A tryptophan on a helix of the target, a uracil-DNA glycosylase-like domain-containing protein, is the landmark of this binding site. Around it lie aliphatic side chains and several charged ones, and against them sits a 65-residue helical minibinder. Every structure and every effect on binding described here is predicted by computation, not measured.

Target sequence: MSMTREDVLRELELLPVWTLRAPILMPPIAEMTQPALVATLEDAVTEKAVIETPQAAISHAVLVISDDKKWAFVLPEQLTGQAADLINNILRALHINKTQTSQTQQLAQDIASLNAGVIVAMGEVIAQQLLATTESLESLRGKVHLINGQQLIATYHPNELLQHLPNKAKTWDDLCNALAAISN

Starting binder: SPEIDEIIDGLADFFAGGPSMSERAFERVWSHVRSIAADDSEEARRRYRRRLRRALYAAMGLPPQ

Predicted structure:
């Protein structure tokens, strides 16, 4: 019984898996190249709309800081339930043994004085505020930013990982970039 | 080692219900933990990869290997 299931699970896991045999299922759009038709219209409109949409400044956040000060995770609010479990699992996966959690009422000021090895901004709005930009999270991900001489990595909010599971792989890649940044 | 076991279990719990991590992502974690591992050979690397797969299956409620 279990051997038969095991064989099937192995093949399914290998096809879509972390060993990378499944390239992007939807090619995609290949990129990522755009189909000429619809994307052209939406591009122009999107740029205009984004410019005119004000964002509320976030002065309140939750900081999860490792005891050695190498890591600082910035979240827009205290997490509970499955989202808090995701953060705890991230800390375990990164071998971050001890952290202190605090709430801040002056996010920009507290970040400026933090002197962390890397800041992980979790969520588009947090990342946009810390970097003083309106660029999308997809544009901000994959880069090591600098804020007040500190390295910053932008990634998804934990709730987005629960709602769209493929983003877990993207966030793990972002966290691996953060891990590499600390090691340098 | 207990440190590496905790890393593996955390990764498996994080990815439960979703897609697996990329090979590049695993390589970065392996590079970090090699200083902890008593055996950093290619055989040890494959052993820890198999343990991660088993832990992921268990976290999804599937039979472990």
């Amino acid at each position: 019984m279990s051997m038969t299931r095991e064989d099937v699970l192995r093949e399914l896991e290998l096809l879509p898996v972390w060993t990378l045999r499944a390239p992007i299922l939807m090619p995609p759009i290949a990129e990522m190249t755009q189909p000429a038709l619809v994307a052209t219209l939406e591009d122009a409109v999107t740029e205009k709309a984004v410019i005119e949409t004000p964002q509320a400044a976030i002065s309140h956040a939750v900081l999860v800081i490792s005891d050695d000060k190498k890591w600082a995770f910035v979240l827009p609010e205290q997490l509970t339930g499955q989202a808090a479990d995701l953060i705890n699992n991230i800390l375990r996966a990164l071998h971050i043994n001890k952290t202190q959690t605090s709430q801040t009422q002056q996010l920009a000021q507290d970040i400026a004085s933090l002197n962390a090895g890397v800041i992980v901004a979790m969520g588009e709005v947090i990342a946009q505020q810390l970097l003083a930009t309106t660029e999308s999270l997809e544009s901000l991900r994959g880069k090591v930013h600098l804020i007040n001489g500190q390295q910053l990595i932008a990634t998804y909010h934990p709730n987005e990982l629960l709602q769209h599971l493929p983003n877990k792989a993207k966030t793990w890649d972002d966290l691996c970039n953060a891990l590499a940044a600390i090691s340098n | 080692s207990p440190e590496i076991d905790e890393i593996i279990d955390g990764l498996a719990d994080f990815f439960a219900g979703g897609p697996s991590m990329s090979e590049r992502a695993f390589e970065r974690v392996w590079s970090h933990v090699r200083s902890i591992a008593a055996d950093d050979s290619e055989e040890a690397r494959r052993r820890y990869r198999r343990r991660l797969r088993r832990a992921l299956y268990a976290a999804m409620g599937l039979p472990p290997q």

In the starting model, the binder's Leu11, Phe15, Ala25 and Val29 gather around that tryptophan, Trp172. The binder's first helix also runs past target Asn89, Arg92, Ala93 and His95, while its second reaches target Asp173, Cys176 and Leu179. Each candidate is made from, and compared with, the parent sequence, meaning the best design so far. All replacements are in the binder.

What does p.Phe14Trp do in the first helix? Predicted binding is greatly reduced. Phe14 nestles among target Leu86, Ile90, Leu161 and Lys168, and its backbone hydrogen-bonds to Lys168. With tryptophan, the binder cannot be placed reliably. The larger ring may not fit this mostly hydrophobic pocket.

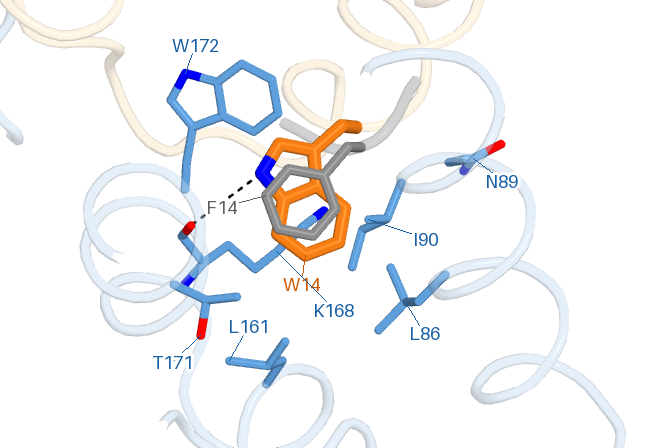
The p.Phe14Trp site, with the old side chain gray, the new one orange, and target residues including Leu86, Ile90 and Leu161 blue. Each close-up shows one of several predicted models, with close polar atoms joined by dashes; the text counts only contacts that most of the models share.

How does p.Phe14Gln fare at the same position? It comes out far behind in the prediction, with no trustworthy binding arrangement. Glutamine is smaller than phenylalanine, so excess bulk is an unlikely cause. Its polar amide is probably a poor substitute for a ring among leucines and isoleucine.

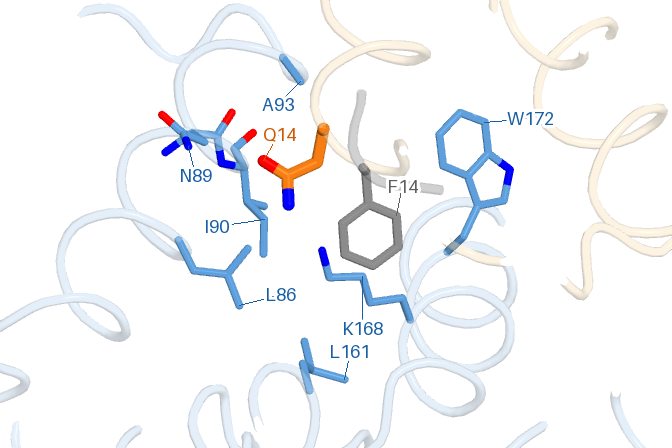
The replacement p.Phe14Gln beside target Leu86, Ile90, Leu161 and Lys168.

What follows from p.Ser22Phe, in the loop between the first two helices? The candidate is a far poorer predicted binder. Ser22 has no lasting contact with the target, and the candidate's position is uncertain, so contacts do not explain the loss. The loop's shape may depend on a small or polar residue here.

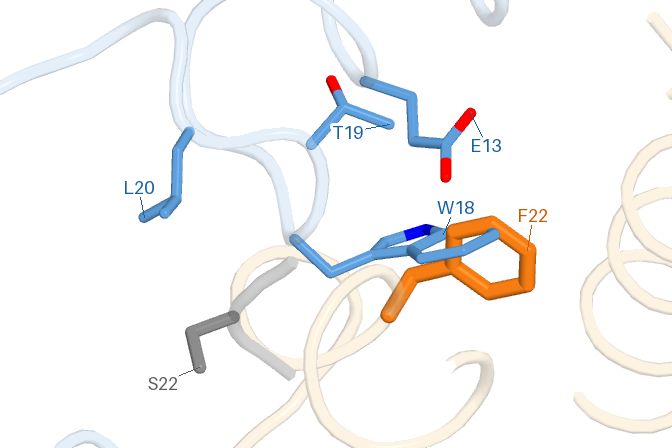
The replacement p.Ser22Phe overlaid on the parent's pose, near target Glu13, Trp18, Thr19 and Leu20.

What is the effect of p.Ala25Trp in the second helix? It is far inferior by the score. The methyl group of Ala25 rests against target Trp172, whereas the candidate finds no convincing placement. A bulky, rigid ring plausibly crowds the facing target helix.

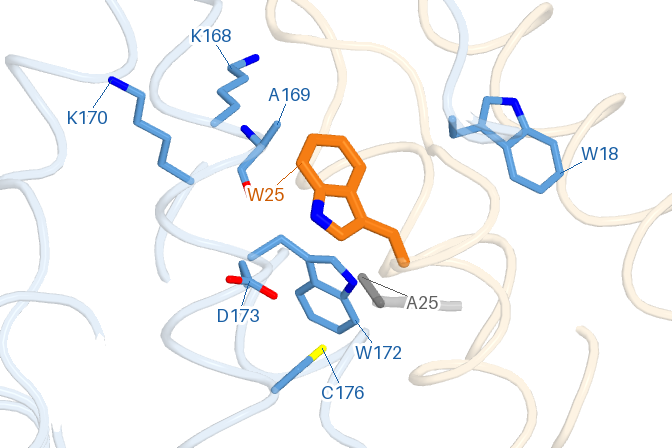
The replacement p.Ala25Trp overlaid on the parent's pose, near target Ala169, Trp172 and Asp173.

Back in the first helix, how does p.Phe14Lys compare? Predicted binding is sharply reduced, and no dependable complex emerges. Lysine would bring a charge into the pocket that Phe14 fills, close to the target's own Lys168. Together, the replacements here suggest that the pocket selects for both size and nonpolar character.

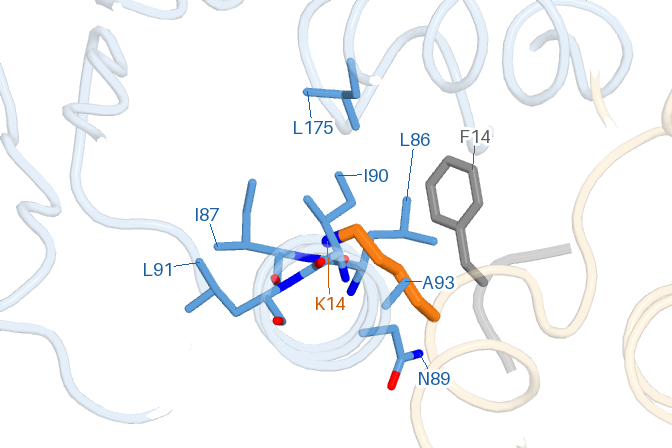
The replacement p.Phe14Lys overlaid on the parent's pose, among target Leu86, Ile90 and Ala93.

What happens with p.Ile7Trp, earlier in that helix? It comes out far behind in the prediction. Ile7 lies against target Ala93 and His95. Tryptophan keeps the His95 contact and adds a hydrogen bond to it, but loses Ala93, and the binder shifts. Binder His32 now meets target Trp172, while binder Glu6 and Arg28 lose their packing against target Arg92 and Cys176, respectively. The new hydrogen bond apparently cannot compensate for the altered fit.

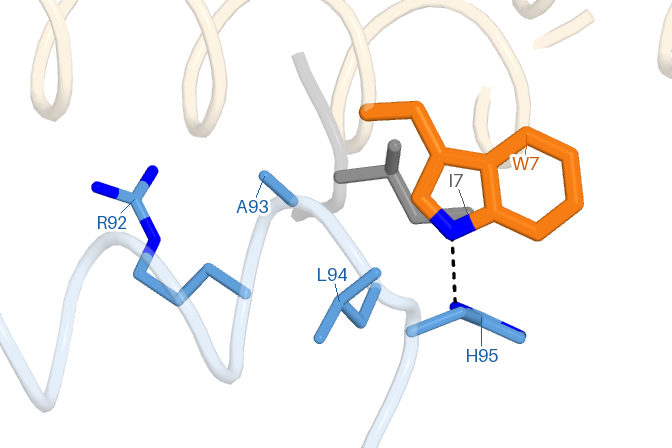
The replacement p.Ile7Trp beside target Arg92, Ala93, Leu94 and His95.

Where does p.Phe15Gln, at the end of the first helix, leave the design? It is a much poorer predicted binder. Phe15 contacts target Lys168, Ala169 and Trp172, and with glutamine the binding geometry becomes uncertain. An amide probably cannot replace the broad nonpolar face that the ring offers Trp172. The starting design remains the parent sequence.

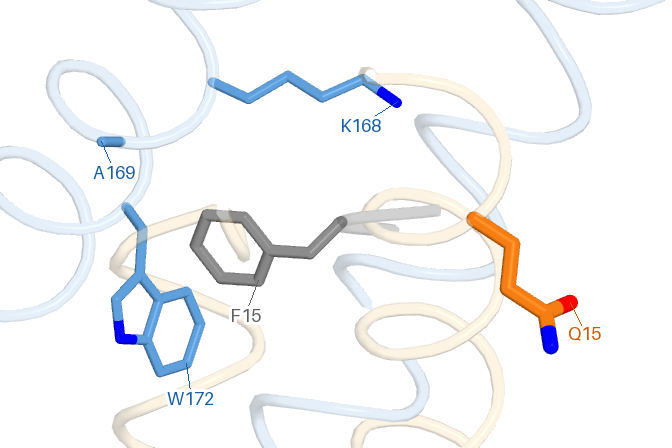
The replacement p.Phe15Gln overlaid on the parent's pose, with target Lys168, Ala169 and Trp172.

How does p.Ala25Gln fare in the second helix? Predicted binding is greatly improved. The binder shifts, and position 25 exchanges its contact with target Trp172 for one with Ala169. Binder His32 picks up Trp172, while binder Glu6 stops packing against target Arg92. Those last changes also accompany p.Ile7Trp, so they are unlikely to explain the gain alone. Flexible glutamine may fill space that alanine leaves empty and tryptophan cannot fit. This candidate becomes the parent sequence.

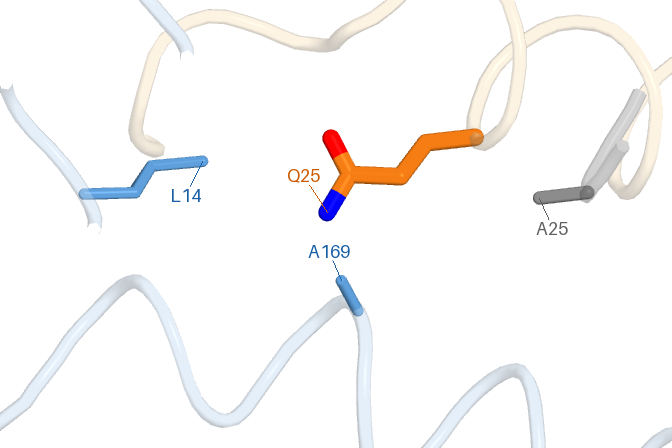
The replacement p.Ala25Gln near target Leu14 and Ala169, with the old binder overlaid on the new pose.

What does p.Val29Ala do, one helical turn further on? It comes out ahead in the prediction. Both valine and alanine touch target Trp172. Elsewhere, binder Gln25 gains a hydrogen bond to target Asp173, binder Glu6 again leans on target Arg92, and binder His32 loses Trp172. The smaller side chain may let the helix settle more comfortably over the target's ring. The replacement is carried forward.

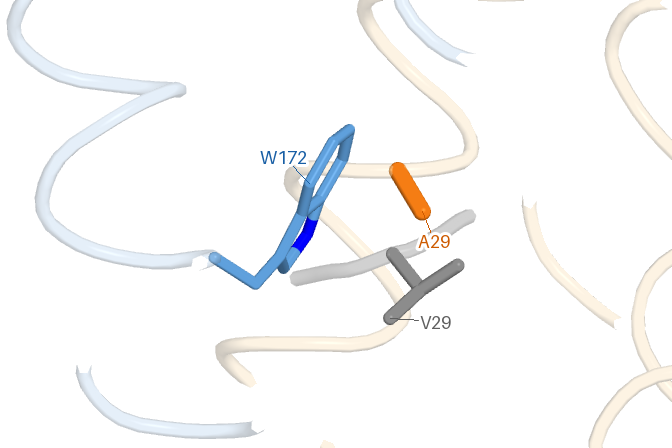
The replacement p.Val29Ala beside target Trp172.

What comes of p.Gly18Met, in the loop after the first helix? The candidate is a better predicted binder. Glycine only grazes target Leu165 and Lys168, whereas methionine lies against Pro166, Lys168 and Ala169. Its flexible, nonpolar side chain probably helps by covering this surface. Other contacts adjust too: binder Gln25 trades its hydrogen bond to target Asp173 for packing against Ala169, binder Arg28 gains a backbone hydrogen bond to target Trp172, and binder Pro19 leaves target Leu165. Met18 joins the parent sequence.

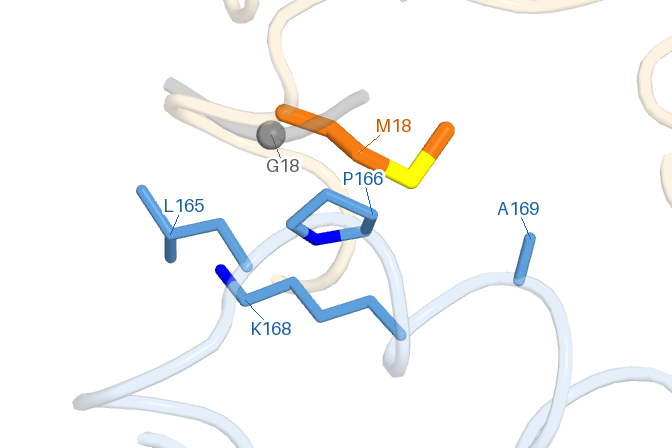
The replacement p.Gly18Met with target Leu165, Pro166, Lys168 and Ala169.

How does p.His32Trp in the second helix compare? Predicted binding is essentially unchanged. Either ring hydrogen-bonds to the backbone of target Ala93 and contacts Leu94, Trp172 and Leu179. Both offer a flat face and a ring NH, which may make them interchangeable here. The parent sequence keeps histidine.

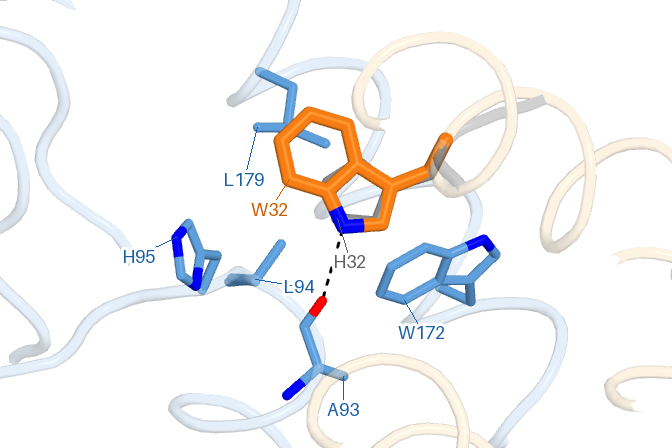
The replacement p.His32Trp near target Ala93, Leu94, Trp172 and Leu179, with the old binder overlaid on the new pose.

What is the effect of p.Ile7Val in the first helix? It comes out about level in the prediction. Valine is a carbon shorter but is likewise branched and nonpolar, and it preserves the contacts with target Ala93 and His95. Ile7 stays.

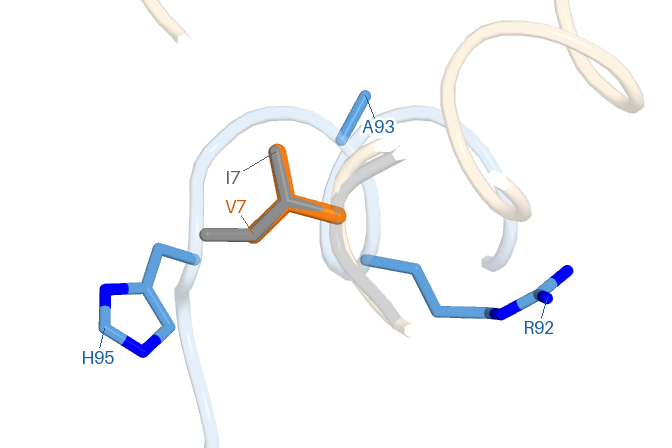
The replacement p.Ile7Val near target Arg92, Ala93 and His95, with the old binder overlaid on the new pose.

And what of p.Ile7Lys? It is inferior by the score and is set aside. Lysine retains isoleucine's contacts with target Ala93 and His95 and adds a hydrogen bond to the Ala93 backbone, so contacts alone do not explain the decline. Alongside the tryptophan and valine results, it suggests that this position prefers a compact, uncharged side chain.

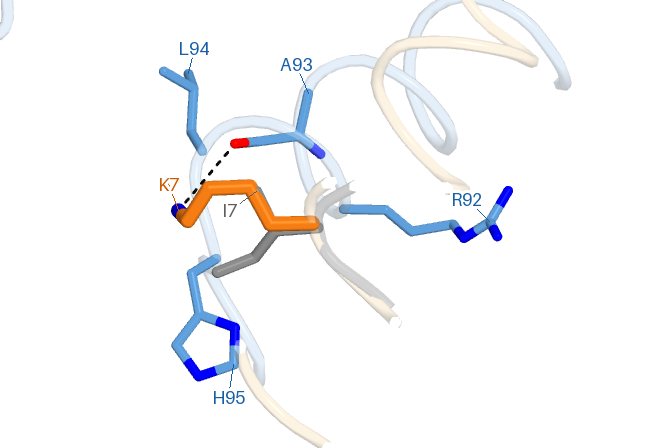
The replacement p.Ile7Lys beside target Arg92, Ala93, Leu94 and His95.

What happens with p.Asp9Val, also in the first helix? Predicted binding is about the same. Both residues merely brush target Arg92, so the negative charge seems to contribute little from this position. Asp9 is retained.

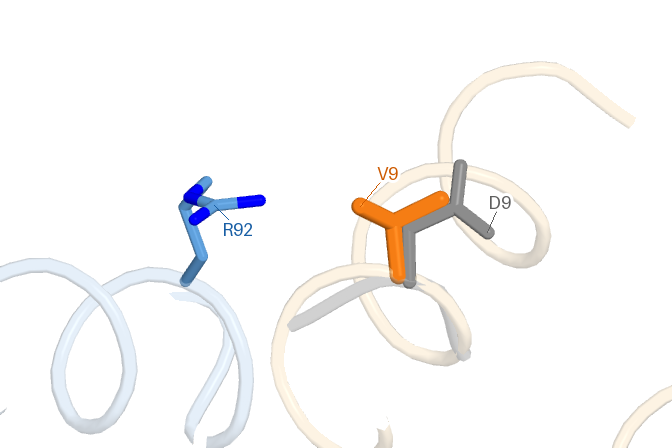
The replacement p.Asp9Val near target Arg92.

Where does p.Arg24Tyr, early in the second helix, leave the design? It is roughly equal by the score. Arg24 forms a salt bridge with target Asp173, which tyrosine scarcely reaches. That bridge appears dispensable, perhaps because pairing charges only just repays the cost of taking them from water. The parent sequence keeps arginine.

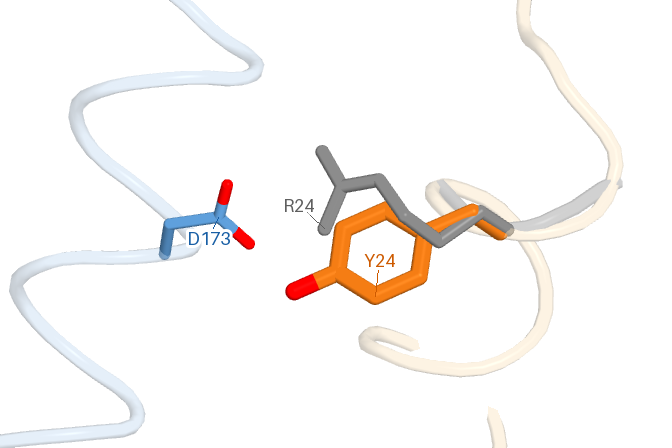
The replacement p.Arg24Tyr near target Asp173.

What does p.Glu43Ala do in the third helix? Predicted binding is effectively unchanged. Neither side chain has a persistent contact with the target, as expected for a position away from the interface. The replacement is not kept.

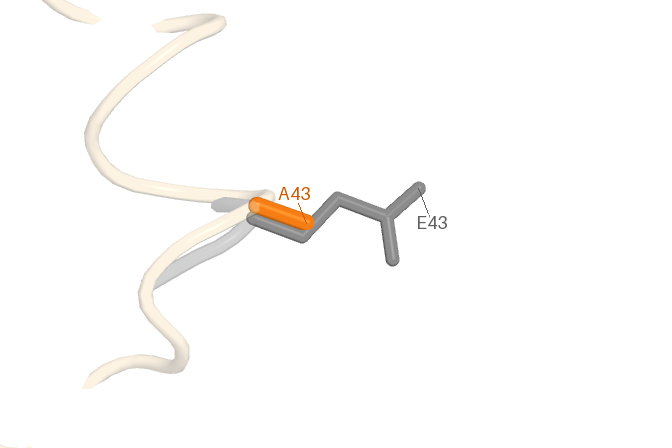
The replacement p.Glu43Ala, with no target residue close enough to be drawn.

The best design overall is p.Gly18Met + p.Ala25Gln + p.Val29Ala, a far better predicted binder than the start, with a confidently modelled interface.

Final binder: SPEIDEIIDGLADFFAGMPSMSERQFERAWSHVRSIAADDSEEARRRYRRRLRRALYAAMGLPPQ

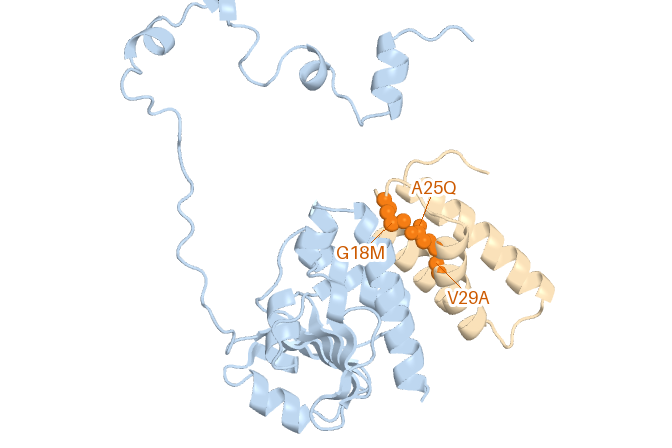
The whole final complex, with the target pale blue, the binder pale orange, and the side chains of binder Met18, Gln25 and Ala29 as orange spheres.

For this target, the predictions favor a binder anchored by phenylalanines: Phe14 in the pocket lined by target Leu86, Ile90 and Leu161, and Phe15 against target Lys168 and Trp172. They favor a compact, branched hydrophobic residue at binder position 7, methionine at 18 to cover target Pro166 and Ala169, glutamine at 25, and a small alanine at 29 over target Trp172. Binder position 32 accepts either histidine or tryptophan as a hydrogen-bonding ring. Binder Leu11 and the salt bridges from Glu6 and Asp13 to target Arg92 are present in the final model, though their importance is untested.

The predictions disfavor tryptophan at binder positions 7, 14 and 25, lysine at 7 and 14, glutamine in place of either anchoring phenylalanine, and phenylalanine at loop position 22. Positions 9, 24 and 43 tolerate the replacements tried, without predicted gain.